# Shaping a minibinder against an N-acetyltransferase domain-containing protein

The target was an N-acetyltransferase domain-containing protein from Hyphomicrobiales.

Target sequence: MQITFRPFESDDLPEFRAWFADAELSRRLSFPDDEWFAYVTAGAAARCWVVLEAGRTIAQVQVDREDSVRGYLDFALRPDLRGRGTGAAVLSAFLSGPGRDYAALEAHIEPDNAASIACCRRCSFTILPEPDAEGFVQAIYCRPERT

Starting binder sequence: RSLKIGEEVEIEYKGERVYVRLLYSGYYLSETEGEEYIYYKYIFEDENGKVYRVYIAVLIEEQ

All structures and effects on binding described here were predicted by computer, and none was measured in a laboratory.

## Strands 2 and 4 and their backbone contacts

Trial 1, V51I, seemed neutral for predicted binding. In strand 4 of the binder, Val51 rested against target Arg65 and formed a backbone-to-backbone hydrogen bond with target Glu66. Isoleucine did the same, and its extra carbon found no new partner. The starting binder remained the best design so far.

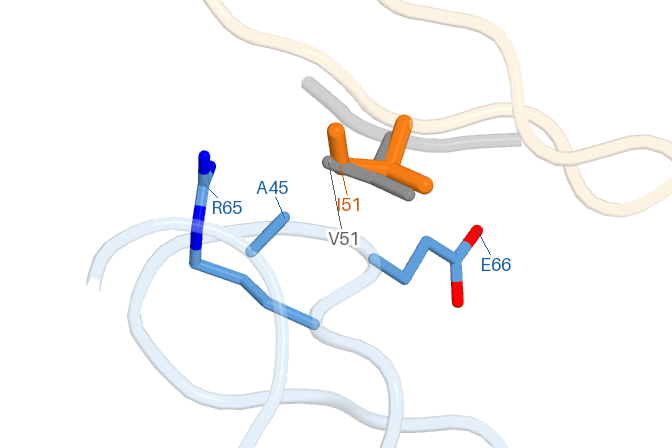
V51I beside target Ala45, Arg65 and Glu66, with the old side chain in gray, the new one in orange and target residues in blue. Only one of the repeated predictions is pictured each time, with dashes for its possible hydrogen bonds; the discussion ignores those that don't recur across predictions.

In the E31D variant of trial 2, predicted recognition of the target was about equal to that of the best design so far. The backbone of binder Glu31, in strand 2, had hydrogen-bonded to target Arg27, which Asp31 only grazed. Binder Ser30 meanwhile moved its hydrogen bond from that arginine's backbone to its side chain, perhaps compensating. The mutation was not kept.

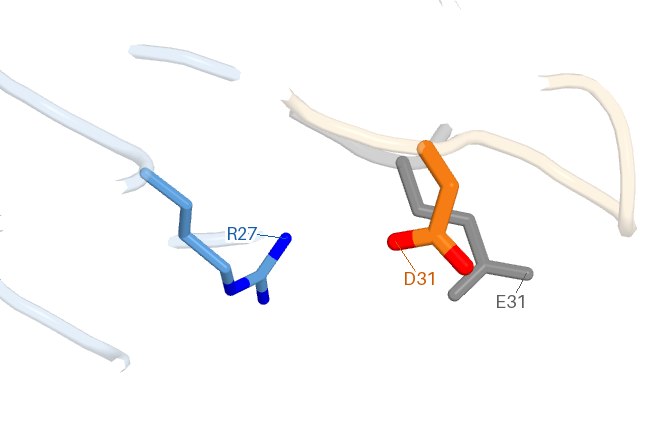
E31D beside target Arg27.

Trial 3 combined I5N, Y24R, Y55W and A57H, and was predicted to give a weaker binder than the best design so far. Binder Ile5 had touched target Glu35, while binder Tyr24 lay against the target helix at Glu35, Trp36 and Tyr39. In binder strand 4, Tyr55 had covered target His108 and Phe136, and the Ala57 backbone had bonded to target Glu134.

The variant could not be placed reliably on the target, so its contacts were unknown. Lost aromatic packing at position 24 or crowding in strand 4 could have contributed. The set was discarded.

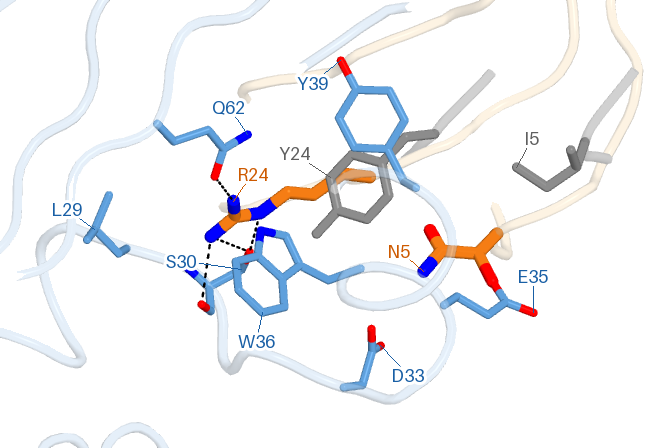
Y24R and I5N near target residues including Glu35, Trp36 and Tyr39.

## The target's Arg27 to Ser30 segment

In trial 4, the variant carrying Y28H and T32R performed better in the predictions than the best design so far. Binder Tyr28, in strand 2, had packed against target Arg27, Arg28 and Leu29 and hydrogen-bonded to target Glu110. Histidine preserved these contacts and added hydrogen bonds to the backbones of those arginines. Its compact ring, with nitrogens that can donate or accept hydrogen bonds, plausibly suited this exposed backbone.

Binder Thr32 had lacked a steady partner, whereas the longer Arg32 reached the backbone of target Glu134. Binder Ser30 also gained hydrogen bonds to target Arg27 and Glu110, and binder Tyr39 settled against that glutamate. Both mutations were carried forward, with their separate contributions unresolved.

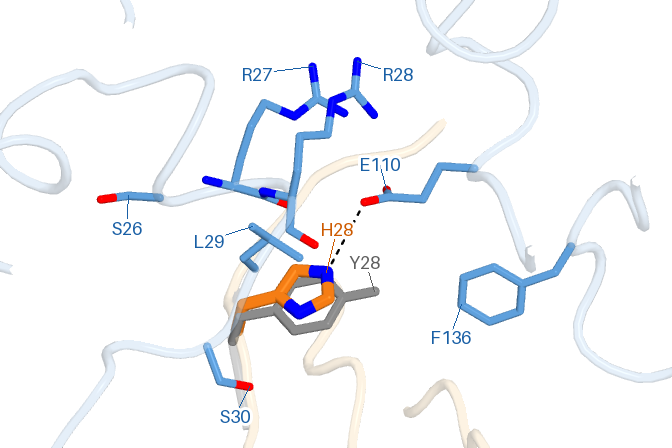
Y28H with target Ser26 to Ser30, Glu110 and Phe136.

## Strands 3 and 4 across the target's sheet

Trial 5 introduced H28N, I43V, R53P and Y55F, which together seemed to leave predicted binding unchanged. Binder Asn28 retained a bond to the target Arg27 backbone and packing with target Leu29, but lost histidine's other contacts. Binder Val43 still touched target Tyr39 but no longer Asp64, and binder Phe55 packed as tyrosine had.

Binder Arg53 had formed salt bridges with target Asp64 and Asp74, bonded to the target Leu73 backbone and leaned on target Tyr72. Proline kept only the last of these. The bridge from binder Glu45 to target Arg65 also disappeared. New contacts, including a salt bridge from binder Lys14 to target Glu66, may have offset the losses. The set was not adopted.

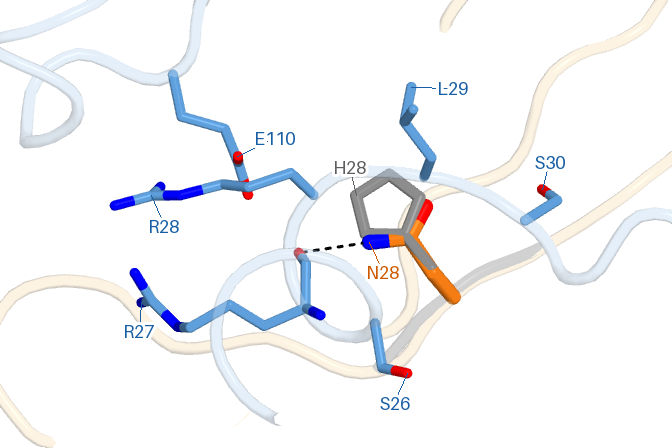
H28N with target Ser26 to Ser30 and Glu110.

With Y13I, I43F, R53Q and A57E in trial 6, modelled recognition roughly matched that of the best design so far. Binder Ile13 lost tyrosine's hydrogen bond to target Tyr72, but binder Phe43 and Gln53 both lay against that ring, and the binder backbone bonded to it at positions 51 and 53. Gln53 gave up arginine's salt bridges, while binder Glu57 kept its backbone bond to target Glu134 but brought a like charge close. Gains and losses apparently balanced, and none of the mutations was retained.

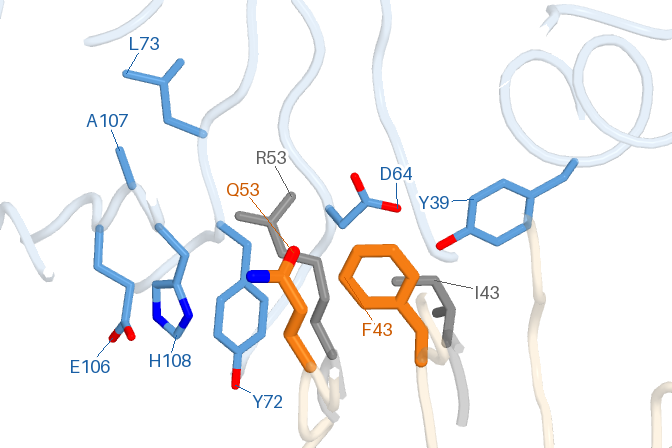
R53Q and I43F among target residues including Tyr39, Asp64, Tyr72 and His108.

The R53L variant of trial 7 was essentially no different from the best design so far in predicted binding. Leucine stayed against target Tyr72 without arginine's polar contacts, and the backbone of binder Val51 gained a bond to that tyrosine. This single mutation suggested that the salt bridges at position 53 were dispensable here, perhaps because binder Lys41 already paired with the same aspartates. Arg53 stayed.

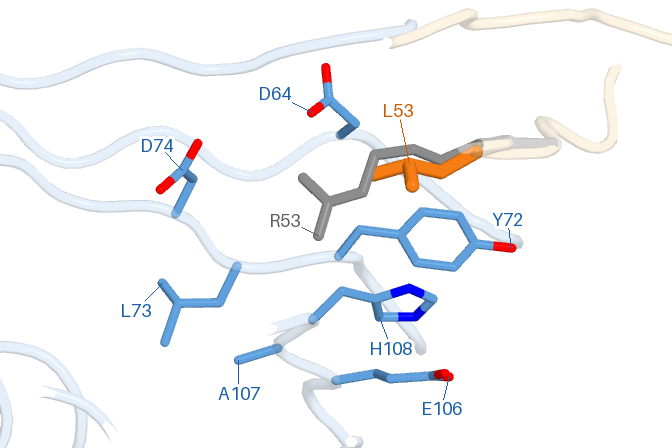
R53L near target Asp64, Tyr72, Asp74 and His108.

## Contacts around target Glu134 and Tyr72

In trial 8, the I56V variant was computed to perform on par with the best design so far. Isoleucine and valine at this strand 4 position both merely brushed target Glu134, so trimming the side chain changed little. The mutation was left behind.

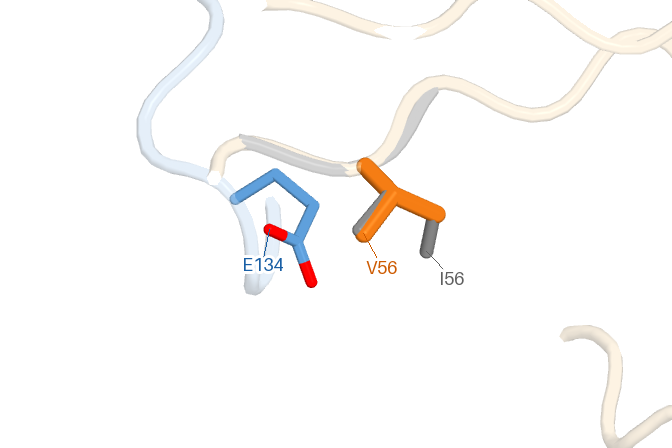
I56V beside target Glu134.

Trial 9, Y13H, looked neutral for predicted binding. Binder Tyr13, in strand 1, had hydrogen-bonded to target Tyr72, whereas the shorter histidine made no lasting contact. That bond therefore appeared to contribute little. Tyr13 remained in place.

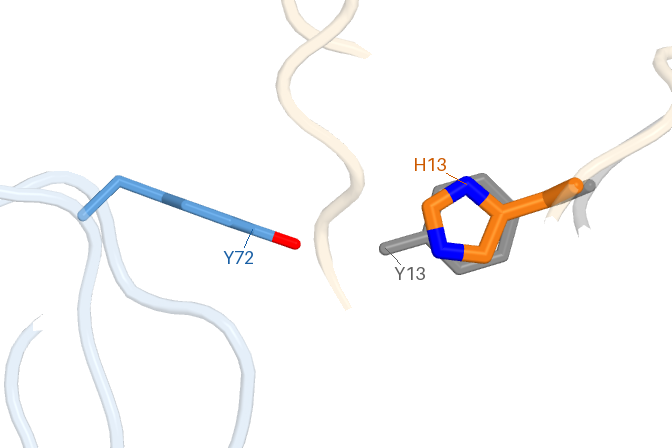
Y13H beside target Tyr72.

In trial 10, with V51L, R53K, Y55L and I56K in strand 4, predicted recognition improved over the best design so far. Binder Leu51 kept valine's contacts, reached target Ala45 and added a backbone bond to target Tyr72. Binder Lys53 retained the packing with target Tyr72 and the salt bridge to Asp74, though not the one to Asp64. Binder Leu55 still covered target His108 and Phe136, so that contact did not require an aromatic ring.

Binder Lys56 lay along target Glu134 and formed a salt bridge, offering a complementary charge where isoleucine had hardly made contact. Elsewhere, binder Tyr24 lost touch with target Glu35, and binder Glu45 with target Arg65. All four mutations were carried forward, and the gain could not be assigned to any one.

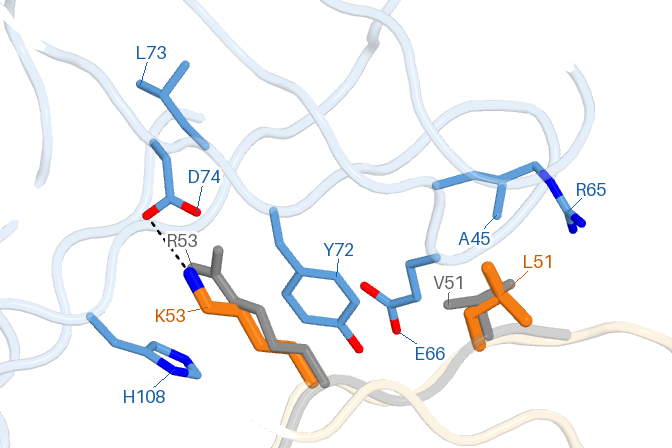
R53K and V51L with target residues including Ala45, Arg65, Glu66, Tyr72 and Asp74.

Trial 11 combined Y27F, R32L, K56Q and A57F, giving a far weaker predicted binder than the best design so far. Binder Tyr27 had made a backbone bond to target Ser30. Binder Arg32, Lys56 and Ala57 had all engaged target Glu134, with Ala57 also against target Phe136.

No dependable arrangement of the new complex emerged, so its contacts could not explain the drop. Removing positive charges near a glutamate, or forcing a ring into alanine's space, were possible causes. The set was rejected.

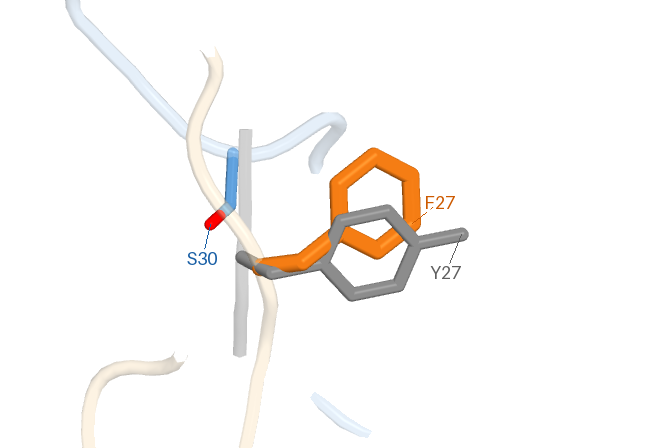
Y27F beside target Ser30.

## Strands 2 and 3 facing target Glu110, Asp64 and Asp74

In trial 12, the Y39I variant was predicted to perform better against the target than the best design so far. Binder Tyr39, in strand 3, had rested on target Glu110 and Phe136, and isoleucine kept only the Phe136 contact. Binder Arg32 gained a salt bridge to target Glu110, while hydrogen bonds from binder His28 to that glutamate and from binder Ser30 to the target Arg27 side chain were lost.

Here the benefit belonged to one mutation. A smaller hydrophobic side chain may have fitted against the phenylalanine while leaving more room around the glutamate. Y39I was kept.

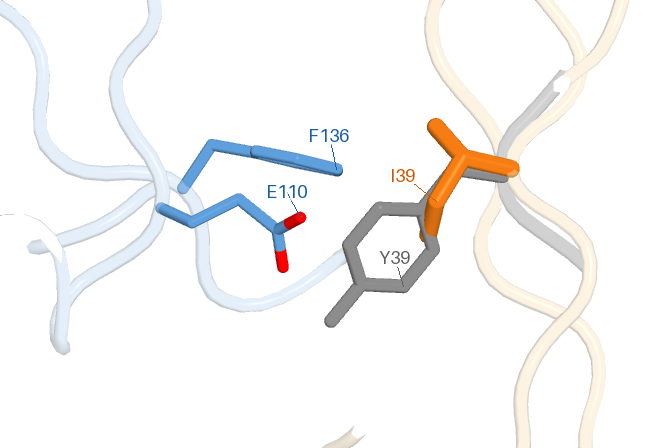
Y39I with target Glu110 and Phe136.

Trial 13 brought L29I, E36P, K41R and E47K, which together seemed to help predicted binding. Binder Arg41, in strand 3, bridged target Asp64 and Asp74 as lysine had, although its broad guanidinium group may have spanned them more comfortably. Binder position 29 still only skimmed the target, and positions 36 and 47 had no steady contact before or after.

Binder Ser30 regained packing and a hydrogen bond with target Arg27, and binder Lys53 reached target His108, while binder Arg32 lost its bridge to target Glu110. The contacts did not single out a cause; a more positive charge overall might also have helped. All four mutations were carried forward.

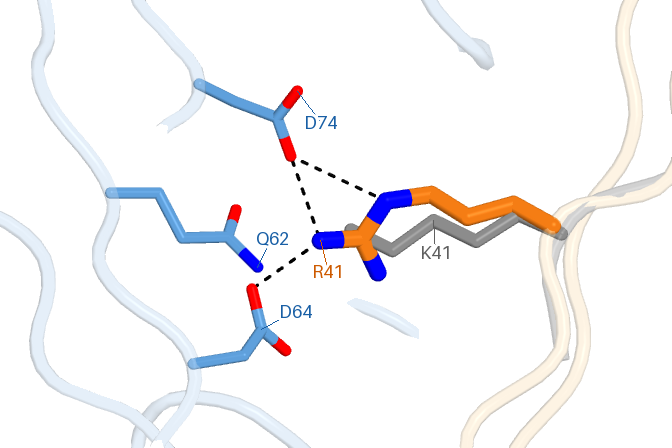
K41R with target Gln62, Asp64 and Asp74.

In trial 14, with S30H, I43M, G49E and K53H, predicted recognition was poorer than in the best design so far. Binder His30 kept serine's bonds to target Arg27 but only packed against target Glu110, where serine had hydrogen-bonded. Binder His53 traded the salt bridge with target Asp74 for a hydrogen bond to target His108. Binder Met43 added contact with target Tyr72, and position 49 kept its backbone bond to target Arg65.

The backbone bond from binder Glu31 to target Arg27 vanished, as did packing of binder Ala57 on target Phe136. A bulkier residue 30 may have unsettled strand 2, though this was not tested alone. The set was dropped.

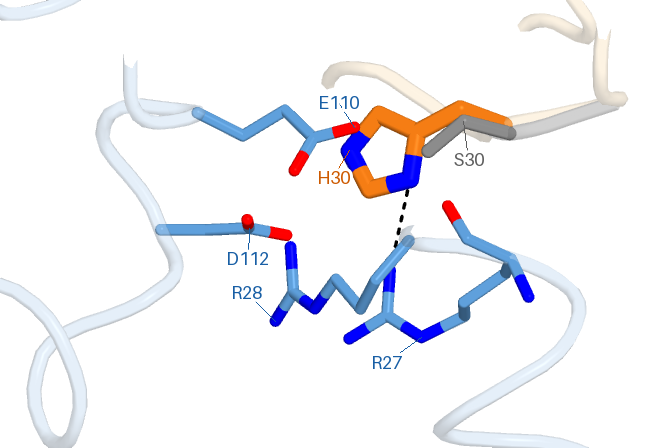
S30H with target Arg27, Arg28, Glu110 and Asp112.

The trial 15 variant, carrying H28Y, I39F, G49K and K53Q, was modelled as a weaker binder than the best design so far. Binder Tyr28 lacked histidine's bonds to the backbones of target Arg27 and Arg28. Binder Phe39 touched target Glu110 and Phe136, as Ile39 did by this stage, and position 49 again kept its backbone bond. Binder Gln53 held on to target Tyr72 but lost Asp74 and His108.

Binder Ser30 also lost its bond to target Glu110. The result fitted a preference for smaller residues at binder positions 28 and 39 without isolating either, and the mutations were not kept.

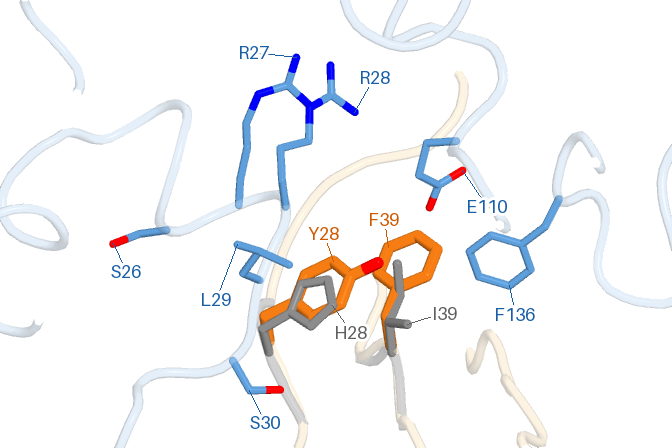
H28Y and I39F with target Ser26 to Ser30, Glu110 and Phe136.

In trial 16, the variant with G26N, H28S, R41K and K53I performed far worse in the predictions than the best design so far. Binder Asn26 gained packing and a hydrogen bond with target Ser30, but binder Ser28 lost all of histidine's packing, keeping only the bond to the target Arg27 backbone. Binder Lys41 maintained the aspartate bridges. Binder Ile53 lost the bridge to target Asp74 and placed a nonpolar group against target Asp64.

The Asn28 and Leu53 variants had been tolerated earlier, so the large drop may have reflected combined losses or the changed surroundings. The set was discarded.

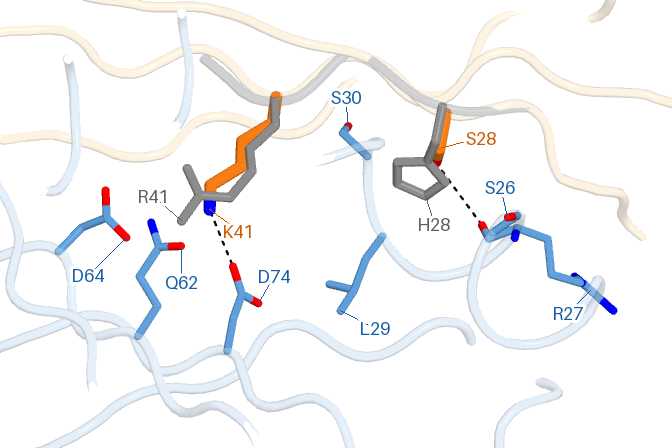
H28S and R41K with target residues including Arg27, Leu29, Ser30, Asp64 and Asp74.

## The whole interface

The best design overall came from trial 13 and was predicted to bind far better than the start. It carried Y28H, L29I, T32R, E36P, Y39I, K41R, E47K, V51L, R53K, Y55L and I56K.

Final binder sequence: RSLKIGEEVEIEYKGERVYVRLLYSGYHISEREGEPYIIYRYIFEDKNGKLYKVLKAVLIEEQ

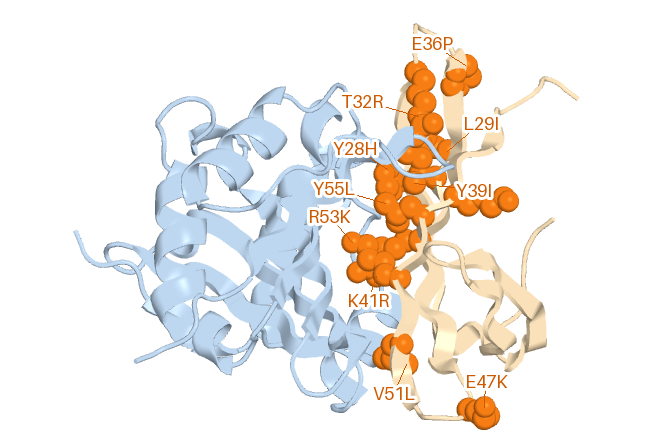
The final complex, with the target in pale blue, the binder in pale orange and side chains that differ from the start as orange spheres.

Along binder strand 2, the predictions favored histidine at 28, which combined packing with bonds to the target backbone, and a small polar serine at 30 between target Arg27 and Glu110. Binder Tyr24 covered the target helix at Trp36 and Tyr39. Moderately sized aliphatic residues suited other packing sites: binder Ile39 and Leu55 against target Phe136, and binder Leu51 against target Ala45 and Arg65. Only Y39I earned its place in isolation.

The favored designs met the target's acidic residues with positive side chains, placing binder Arg41 at target Asp64 and Asp74, and binder Arg32 and Lys56 near target Glu134. Binder position 53 always packed against target Tyr72 and tolerated several residues early on, although every later set that replaced its lysine fared worse.

The predictions argued against tyrosine at binder position 39. More tentatively, because the mutations came in groups, they disfavored arginine at 24, serine or tyrosine at 28, bulky rings at 30 or 57, and stripping away the positive charges around target Glu134.